Scientist: Our target is an SRPBCC domain-containing protein from Actinomycetota, possibly a single domain of it, and the binder is a 120-residue nanobody.

The target sequence is: MPVDTIKDTDALTLTVVTELDAPPERVWRLWSEGEQLSRWWGPPEWPATFPAHDLTPGAESRYYMTGPDGTRAHGWWRVLAVDPPRTIEIQDGFSDADGNPDDAMPAAVMRTELTPVDGGTRMTITTRFPDAEAMAQVIAMGMEEGMREAVGQIPALLAEG

The starting nanobody is: EVQLVESGGGVVQPGRSLRLSCAASGFTFSLSGMHWVRQAPGKGLEWIGNINKDGDTIYNPSLKSLVTISRDDSTNTLYLQMNSLRAEDTAIYYCARGVPFPFFGGIVYWGKGTLVTVSS

A model of the two together, with the target as the first chain:
């Protein structure tokens, strides 16, 4: 399943699109269940851990990714809107070394849509940045490549059942 | 223990050039993306640019013509070359270690900074 990415520097968006050989309800569990989310959210060399996860509007998830040298990179989600099993809208942002949201760093809004297609699901993840500097910074951190690697893990997870 | 130590700051006249260095230790520098960030007096953080592990660079569009980032993996040193300096470039300059997606909190460590003052 190829993962396509589209950057739009005028709209300030990065869009990731892939078609998955599973119904929307199964794909939804990859987002709604913290154990499953942890298995794909981080790229392969930086596996994620979501100690607590709740897809309820207003809920926060704090997570970290652990690199090969044991370094932890911390992030956070705030759930903005949820319409199961179709859409999720979250605010995603930076955390400091203690795992607290870092207000000095950019945050972005990420919207995921699961569209039924011929026995499967088209998953579209659109990230909108607050300004061009924020977009350039996050792209420079490797977001496009990291999204391809993370999302690329999903077909194997779906094949397991 | 991770350390990032910037040096090369000081007072410089407008129109001159300046090269800043960042000595890195306590992590695998050659596998890490590295950033430069600055903070002018009374302003927020302004991202200058990044260099990935392969040497490819991306710059803040407003600064692209004025700066060059380079790295020397043999000495674990990150560099920032700044040209045609202006008074508005007066700031504390920080180097920072980045990590890859999928998170927006990709800067893990910041140095203590080095002050550059552009003044006649």
């Amino acid at each position: 399943m190829p993962v396509d990415t589209i950057k739009d520097t005028d709209a300030l968006t990065l869009t990731v699109v892939t078609e998955l050989d599973a119904p929307p309800e199964r794909v939804w569990r990859l987002w709604s269940e913290g154990e499953q989310l942890s298995r794909w959210w981080g790229p392969p060399e930086w596996p994620a851990t979501f100690p607590a996860h709740d897809l309820t509007p207003g809920a926060e998830s704090r997570y970290y990714m652990t690199g090969p040298d044991g370094t932890r990179a911390h992030g956070w989600w705030r759930v903005l809107a949820v319409d199961p099993p179709r859409t999720i809208e979250i605010q995603d942002g930076f955390s400091d070394a203690d795992g607290n949201p870092d207000d000095a760093m950019p945050a972005a809004v990420m919207r995921t849509e699961l569209t039924p297609v011929d026995g499967g699901t088209r998953m579209t993840i659109t990230t909108r940045f607050p300004d061009a500097e924020a977009m350039a910074q996050v792209i420079a951190m490797g977001m496009e490549e990291g999204m391809r690697e993370a999302v690329g893990q999903i077909p194997a997870l779906l094949a397991e059942g | 223990e991770v350390q990032l130590v910037e040096s090369g700051g000081g007072v410089v006249q407008p129109g001159r050039s300046l090269r800043l260095s960042c000595a890195a230790s306590g992590f695998t520098f050659s596998l890490s993306g590295m950033h430069w960030v600055r903070q002018a007096p009374g302003k927020g953080l302004e991202w200058i640019g990044n260099i990935n592990k392969d040497g490819d660079t991306i710059y803040n569009p407003s600064l692209k013509s004025l700066v060059t980032i380079s790295r020397d993996d043999s000495t674990n040193t990150l560099y920032l070359q700044m040209n045609s300096l202006r008074a508005e470039d007066t700031a504390i300059y920080y180097c920072a270690r980045g990590v890859p997606f999928p998170f927006f909190g990709g800067i893990v460590y910041w140095g203590k900074g080095t002050l550059v003052t552009v003044s006649s």

Which site are we looking at?

Colleague: A patch where strands, helices and loops of the target come together. Every structure and change in binding described here is computed rather than measured. Each trial is compared with the template, meaning the best design so far, and numbering runs sequentially along each chain, without an antibody scheme.

Scientist: What does p.Phe101Ala do in the nanobody's CDR3 loop?

Colleague: It is predicted to leave binding about the same, so the template stays. The starting design has no reliable placement on the target, which leaves Phe101's contacts unknown. The small alanine only grazes target Met65, Phe94 and Met141.

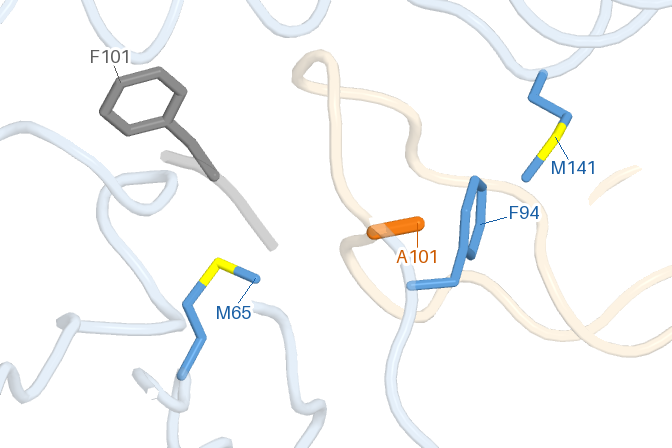
The p.Phe101Ala substitution near target Met65, Phe94 and Met141, with the old binder laid onto the new pose, the old side chain gray, the new one orange and target residues blue. In every panel, a dashed line is a polar contact in that particular model; the text goes by what most predictions agree on, which may be fewer bonds.

Scientist: And p.Arg97Gln with p.Phe101Asp?

Colleague: Predicted binding hardly moves, and neither is kept. The pair removes a positive charge from CDR3 and adds a negative one, but with both poses uncertain, contacts cannot explain the result.

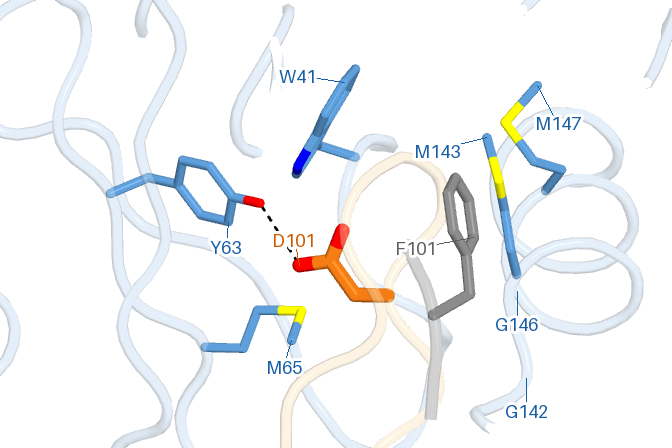
The p.Phe101Asp substitution with target Trp41, Tyr63, Met65 and Met143.

Scientist: How about p.Phe101Met?

Colleague: That is predicted to diminish binding, so Phe101 stays. Methionine is still hydrophobic, though more flexible than the aromatic ring. Without a dependable pose, the cause remains open.

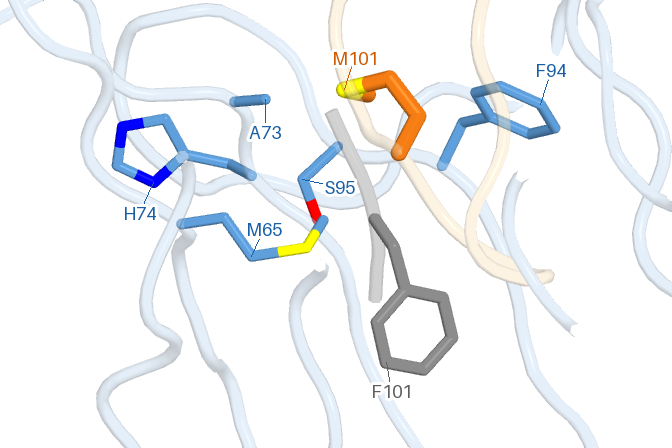
The p.Phe101Met substitution near target Met65, His74 and Phe94, with the old binder laid onto the new pose.

Scientist: What happens with p.Pro100Met and p.Phe101Pro together?

Colleague: They are predicted to diminish binding and are dropped. Moving the rigid proline along by one position could reshape CDR3, but the placement is unresolved and neither substitution can be blamed alone.

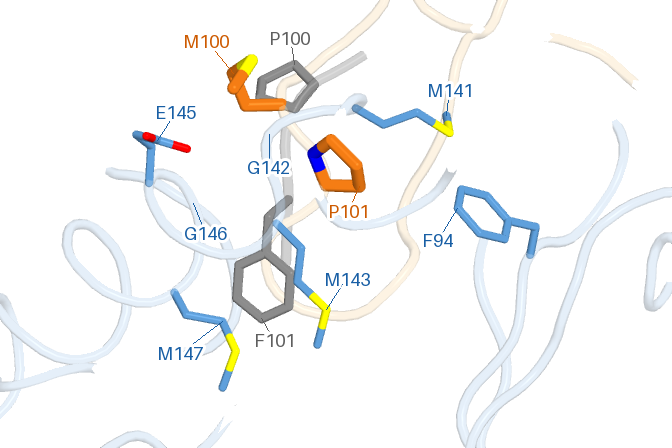
The p.Pro100Met and p.Phe101Pro substitutions with target Phe94, Met141, Met143 and Glu145.

Scientist: Further along CDR3, what about p.Val108Asn?

Colleague: Diminished binding is the prediction, so valine remains. Trading a branched hydrophobic side chain for a polar amide might cost packing, though neither design is placed well enough to show it.

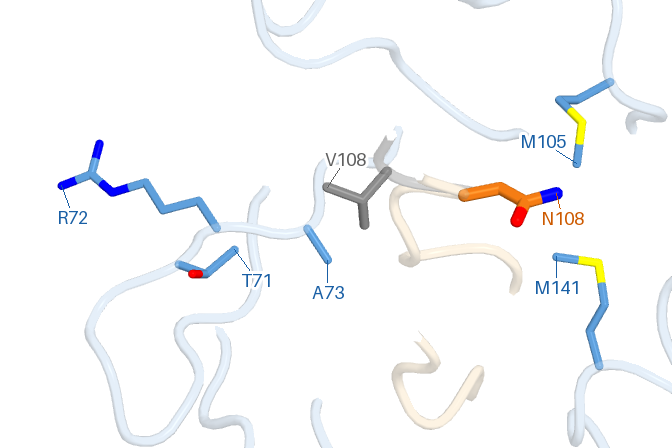
The p.Val108Asn substitution with target Thr71, Arg72 and Ala73.

Scientist: And p.Asn50Met in CDR2, combined with p.Pro100Tyr in CDR3?

Colleague: Binding is predicted to hold about level, and the template is unchanged. Both side chains grow, but there is no trustworthy pose to say what they meet. Opposing effects could also cancel.

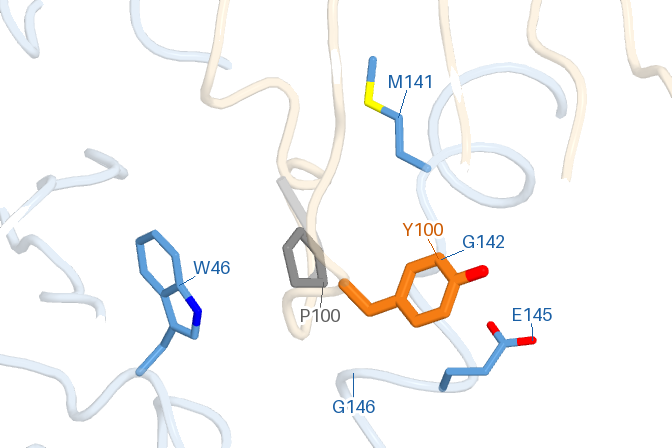
The p.Pro100Tyr substitution with target Trp46, Met141 and Glu145.

Scientist: What comes of p.Phe101Leu with p.Ile107Phe?

Colleague: This CDR3 pair is predicted to boost binding and becomes the template. Where the earlier pose is uncertain, this one has definite contacts. Leu101 nestles against target Pro43, Trp46 and Met65, while Phe107 lies against target Met105 and Met141. A branched aliphatic chain plausibly suits the first hydrophobic patch, and flexible methionines often accommodate aromatic rings. Because the substitutions arrive together, the credit belongs to the pair.

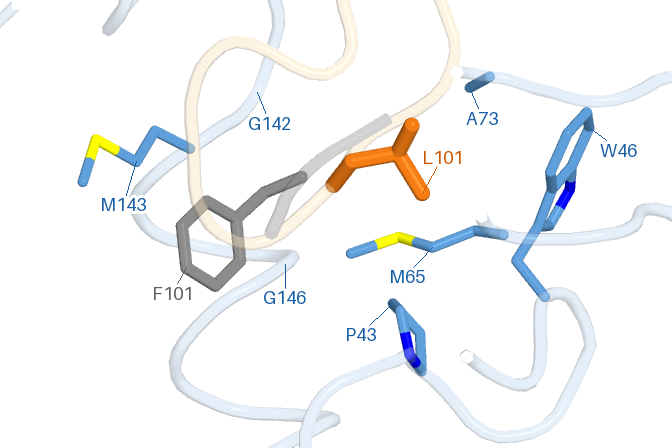
The p.Phe101Leu substitution with target Pro43, Trp46 and Met65.

Scientist: What does p.Tyr109Phe do at the end of CDR3?

Colleague: It makes little difference to predicted binding, and tyrosine stays. Tyr109 hydrogen-bonds to target Asp69 and Thr71 and rests against the latter. Phenylalanine, lacking the hydroxyl, loses those bonds but contacts target Trp46 and Thr71. Elsewhere, binder Leu45 and Phe107 leave target Met105, and binder Ile58 leaves target Ala140. The new ring packing may offset these losses, or the hydrogen bonds may contribute little.

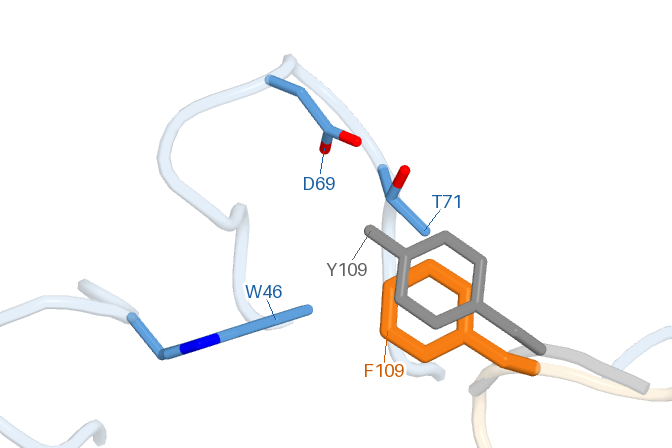
The p.Tyr109Phe substitution with target Trp46, Asp69 and Thr71.

Scientist: And p.Pro100Thr?

Colleague: Predicted binding is essentially unchanged, so proline is retained. Pro100 sits against target Gly142, whereas threonine leans on target Glu145. One contact replaces another, suggesting that the proline ring is not essential at this CDR3 position.

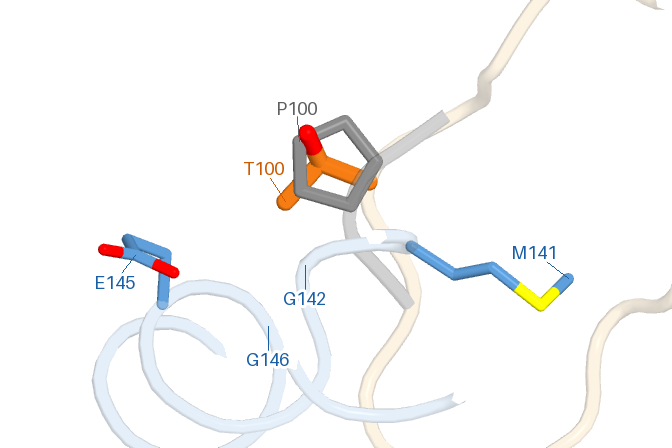
The p.Pro100Thr substitution with target Gly142 and Glu145.

Scientist: In CDR1, how does p.His35Met fare?

Colleague: It is predicted to diminish binding and is set aside. His35 fits against target Ala140 and Met141, but methionine only brushes Met141, and binder Leu45 loses touch with target Met105. The flat ring seems to fill the space beside this helix better than a flexible chain.

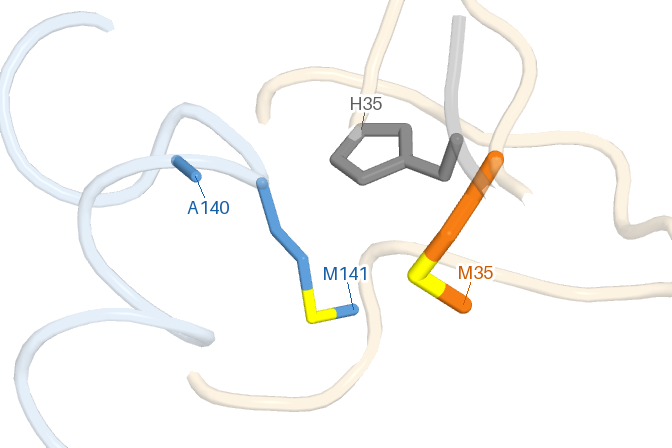
The p.His35Met substitution with target Ala140 and Met141.

Scientist: What about p.Ile58Leu together with p.Tyr109Arg?

Colleague: The combination is predicted to diminish binding, so neither carries forward. In the template, CDR2's Ile58 touches target Ala140, and Tyr109 hydrogen-bonds to target Asp69 and Thr71. One might expect arginine to pair with that aspartate, but the variant has no dependable pose to support the idea. Either substitution, or both, could be responsible.

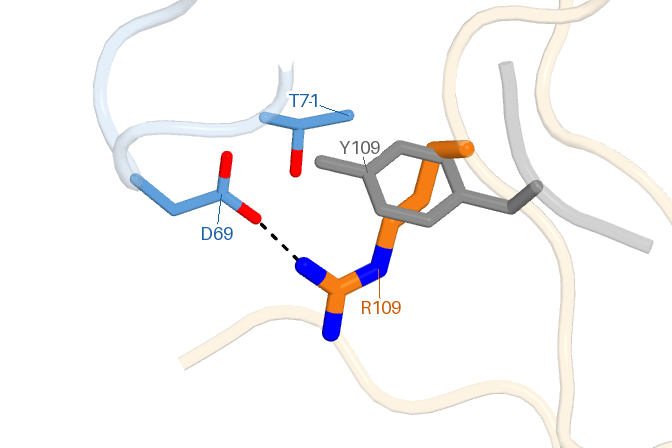
The p.Tyr109Arg substitution with target Asp69 and Thr71.

Scientist: And p.Val99Gln with p.Gly105Val, both in CDR3?

Colleague: Binding is predicted to diminish, and the template stands. Gln99 keeps valine's contact with target Trp46. Gly105 only skims target Ala73, Phe94 and Met141, while Val105 presses against Met65 and Ala73. Binder His35 gains a hydrogen bond to the target's Ala140 backbone, and binder Phe103 and Phe104 reach target Met147 and Thr127, respectively. However, binder Pro100, Pro102 and Phe107 lose their respective contacts with target Gly142, Trp41 and Met105. The loop apparently shifts at a net cost, which cannot be assigned to either substitution alone.

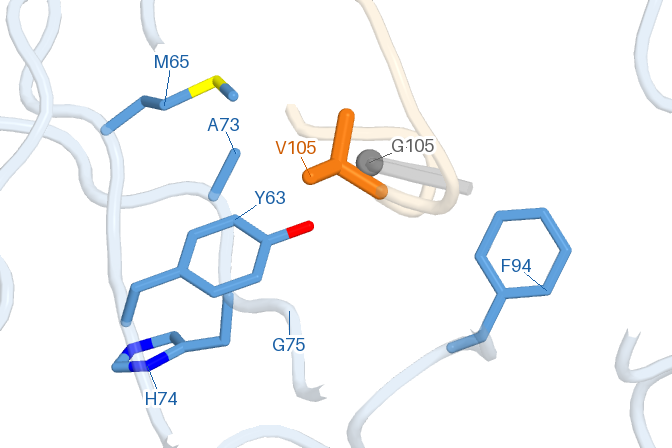
The p.Gly105Val substitution with target Met65, Ala73, His74 and Phe94.

Scientist: What is the effect of p.Asn50Asp in CDR2?

Colleague: It is predicted to diminish binding sharply, so asparagine stays. Asn50 lies against target Ala140, while the variant can no longer be placed reliably. The two side chains are nearly the same size, which points toward chemistry. Aspartate lacks the amide's hydrogen-bond donor and would bring a negative charge beside a methyl group and backbone carbonyls.

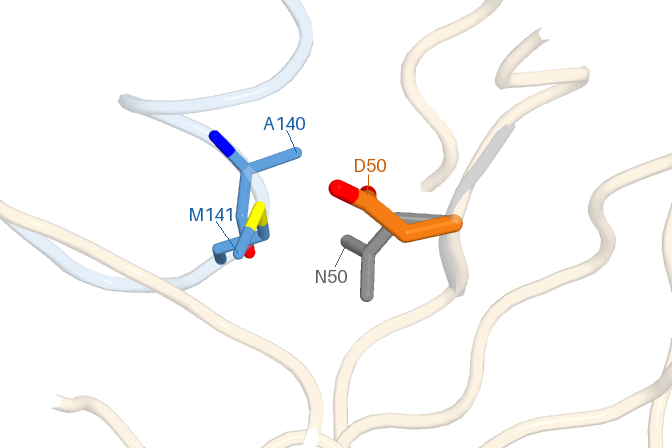
The p.Asn50Asp substitution near target Ala140 and Met141, with the variant laid onto the earlier design's pose.

Scientist: Back in CDR3, what about p.Phe104Gly?

Colleague: It is predicted to boost binding, giving a new template. Phe104 contacts target Gly93, Phe94, Pro106, Ala107, Ala108, Phe129 and Val138. Glycine makes only glancing contact with target Tyr63, Met65, His74, Gly75, Gly93 and Phe94, and binder Leu45 loses target Met105. But the neighboring binder residue, Phe103, now settles against target Gly93, Phe94 and Ala108. Removing one ring and freeing the backbone probably lets the other ring occupy that surface more comfortably. A residue with extensive contacts can still be worth replacing.

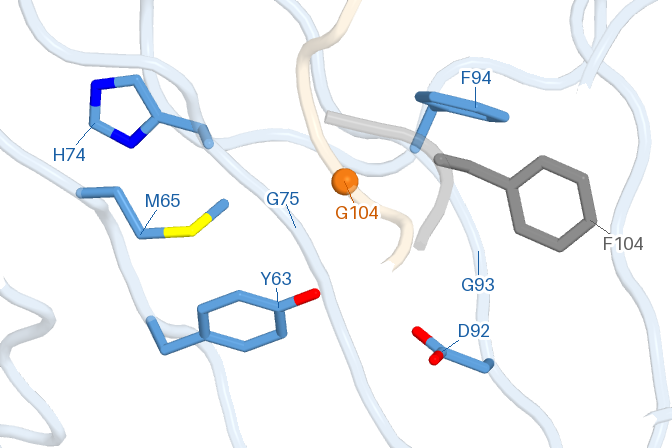
The p.Phe104Gly substitution with target Tyr63, His74, Gly93 and Phe94.

Scientist: How does p.Gly33Asn do in CDR1?

Colleague: A boost in binding is predicted, and the substitution joins the template. Gly33 has no consistent contact with the target, whereas asparagine hydrogen-bonds to the backbone of target Ala140. Binder Asn50 gains a bond to that backbone too. Carbonyls near a helix end often lack partners within the helix, which may explain why amide donors suit this spot.

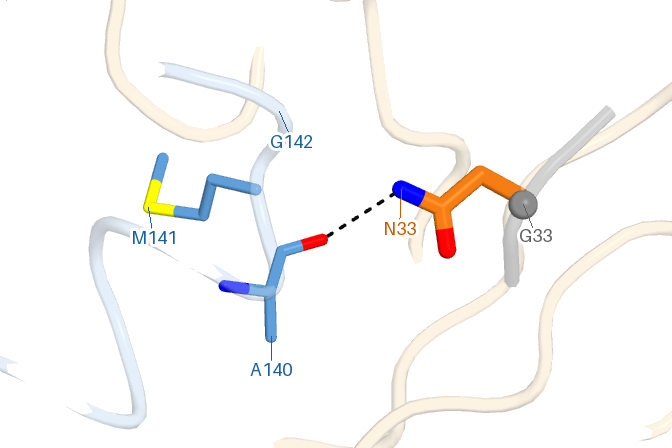
The p.Gly33Asn substitution with target Ala140, Met141 and Gly142.

Scientist: And p.Gly106Ala in CDR3?

Colleague: Predicted binding stays much the same, so glycine remains. Gly106 lightly brushes target Phe94, Met105 and Met141. Alanine adds equally faint contacts with target His74, Ser95 and Asp102, so its methyl group appears to fit without packing firmly.

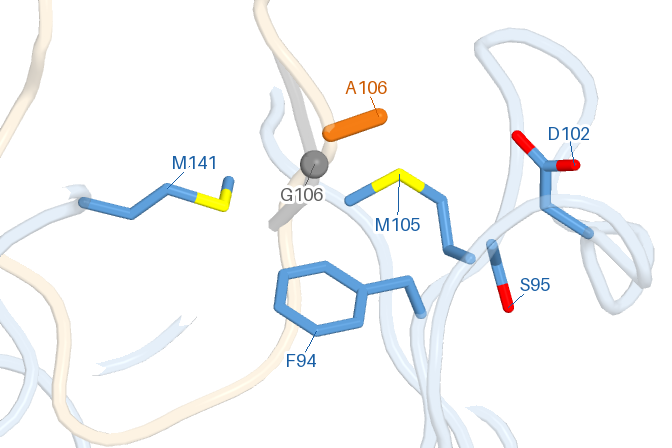
The p.Gly106Ala substitution with target Phe94, Ser95, Asp102, Met105 and Met141.

Scientist: Which design comes out best overall?

Colleague: The one carrying p.Gly33Asn, p.Phe101Leu, p.Phe104Gly and p.Ile107Phe. Together they are predicted to boost binding greatly over the start, and the interface is modelled with confidence.

Its sequence is: EVQLVESGGGVVQPGRSLRLSCAASGFTFSLSNMHWVRQAPGKGLEWIGNINKDGDTIYNPSLKSLVTISRDDSTNTLYLQMNSLRAEDTAIYYCARGVPLPFGGGFVYWGKGTLVTVSS

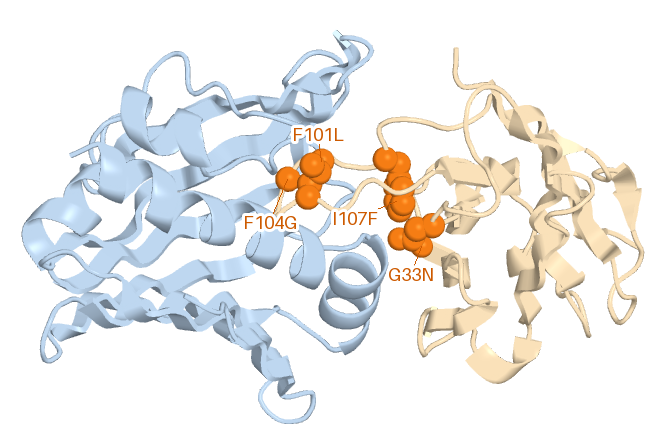
The whole final complex, with the target pale blue, the binder pale orange and side chains that differ from the start as orange spheres.

Scientist: So what does this target want from a binder?

Colleague: The predictions favor a largely hydrophobic CDR3. Leu101 against target Pro43, Trp46 and Met65 is favored jointly with aromatic Phe107 against target Met105 and Met141. Binder Phe103 covers target Phe94, Ala108, Val138 and Met143, with glycine at 104 apparently making room. The backbones of binder Phe103 and Gly105 hydrogen-bond to target Tyr63 and His74, while binder Val99, Pro102, Val108 and Tyr109 extend the packing.

Around target Ala140, they favor neutral amides at binder positions 33 and 50 and the histidine ring at 35. Binder Trp47 and Ile58 lie along the same helix, and framework Asn60 hydrogen-bonds to target Glu133, although binder Glu46 puts a like charge nearby.

Threonine at binder position 100, alanine at 106 and phenylalanine at 109 are tolerated without predicted gain. The predictions argue most strongly against aspartate at 50, and also against methionine at 35 or 101 and asparagine at 108. The combinations of Met100 with Pro101, Leu58 with Arg109, and Gln99 with Val105 are disfavored as pairs.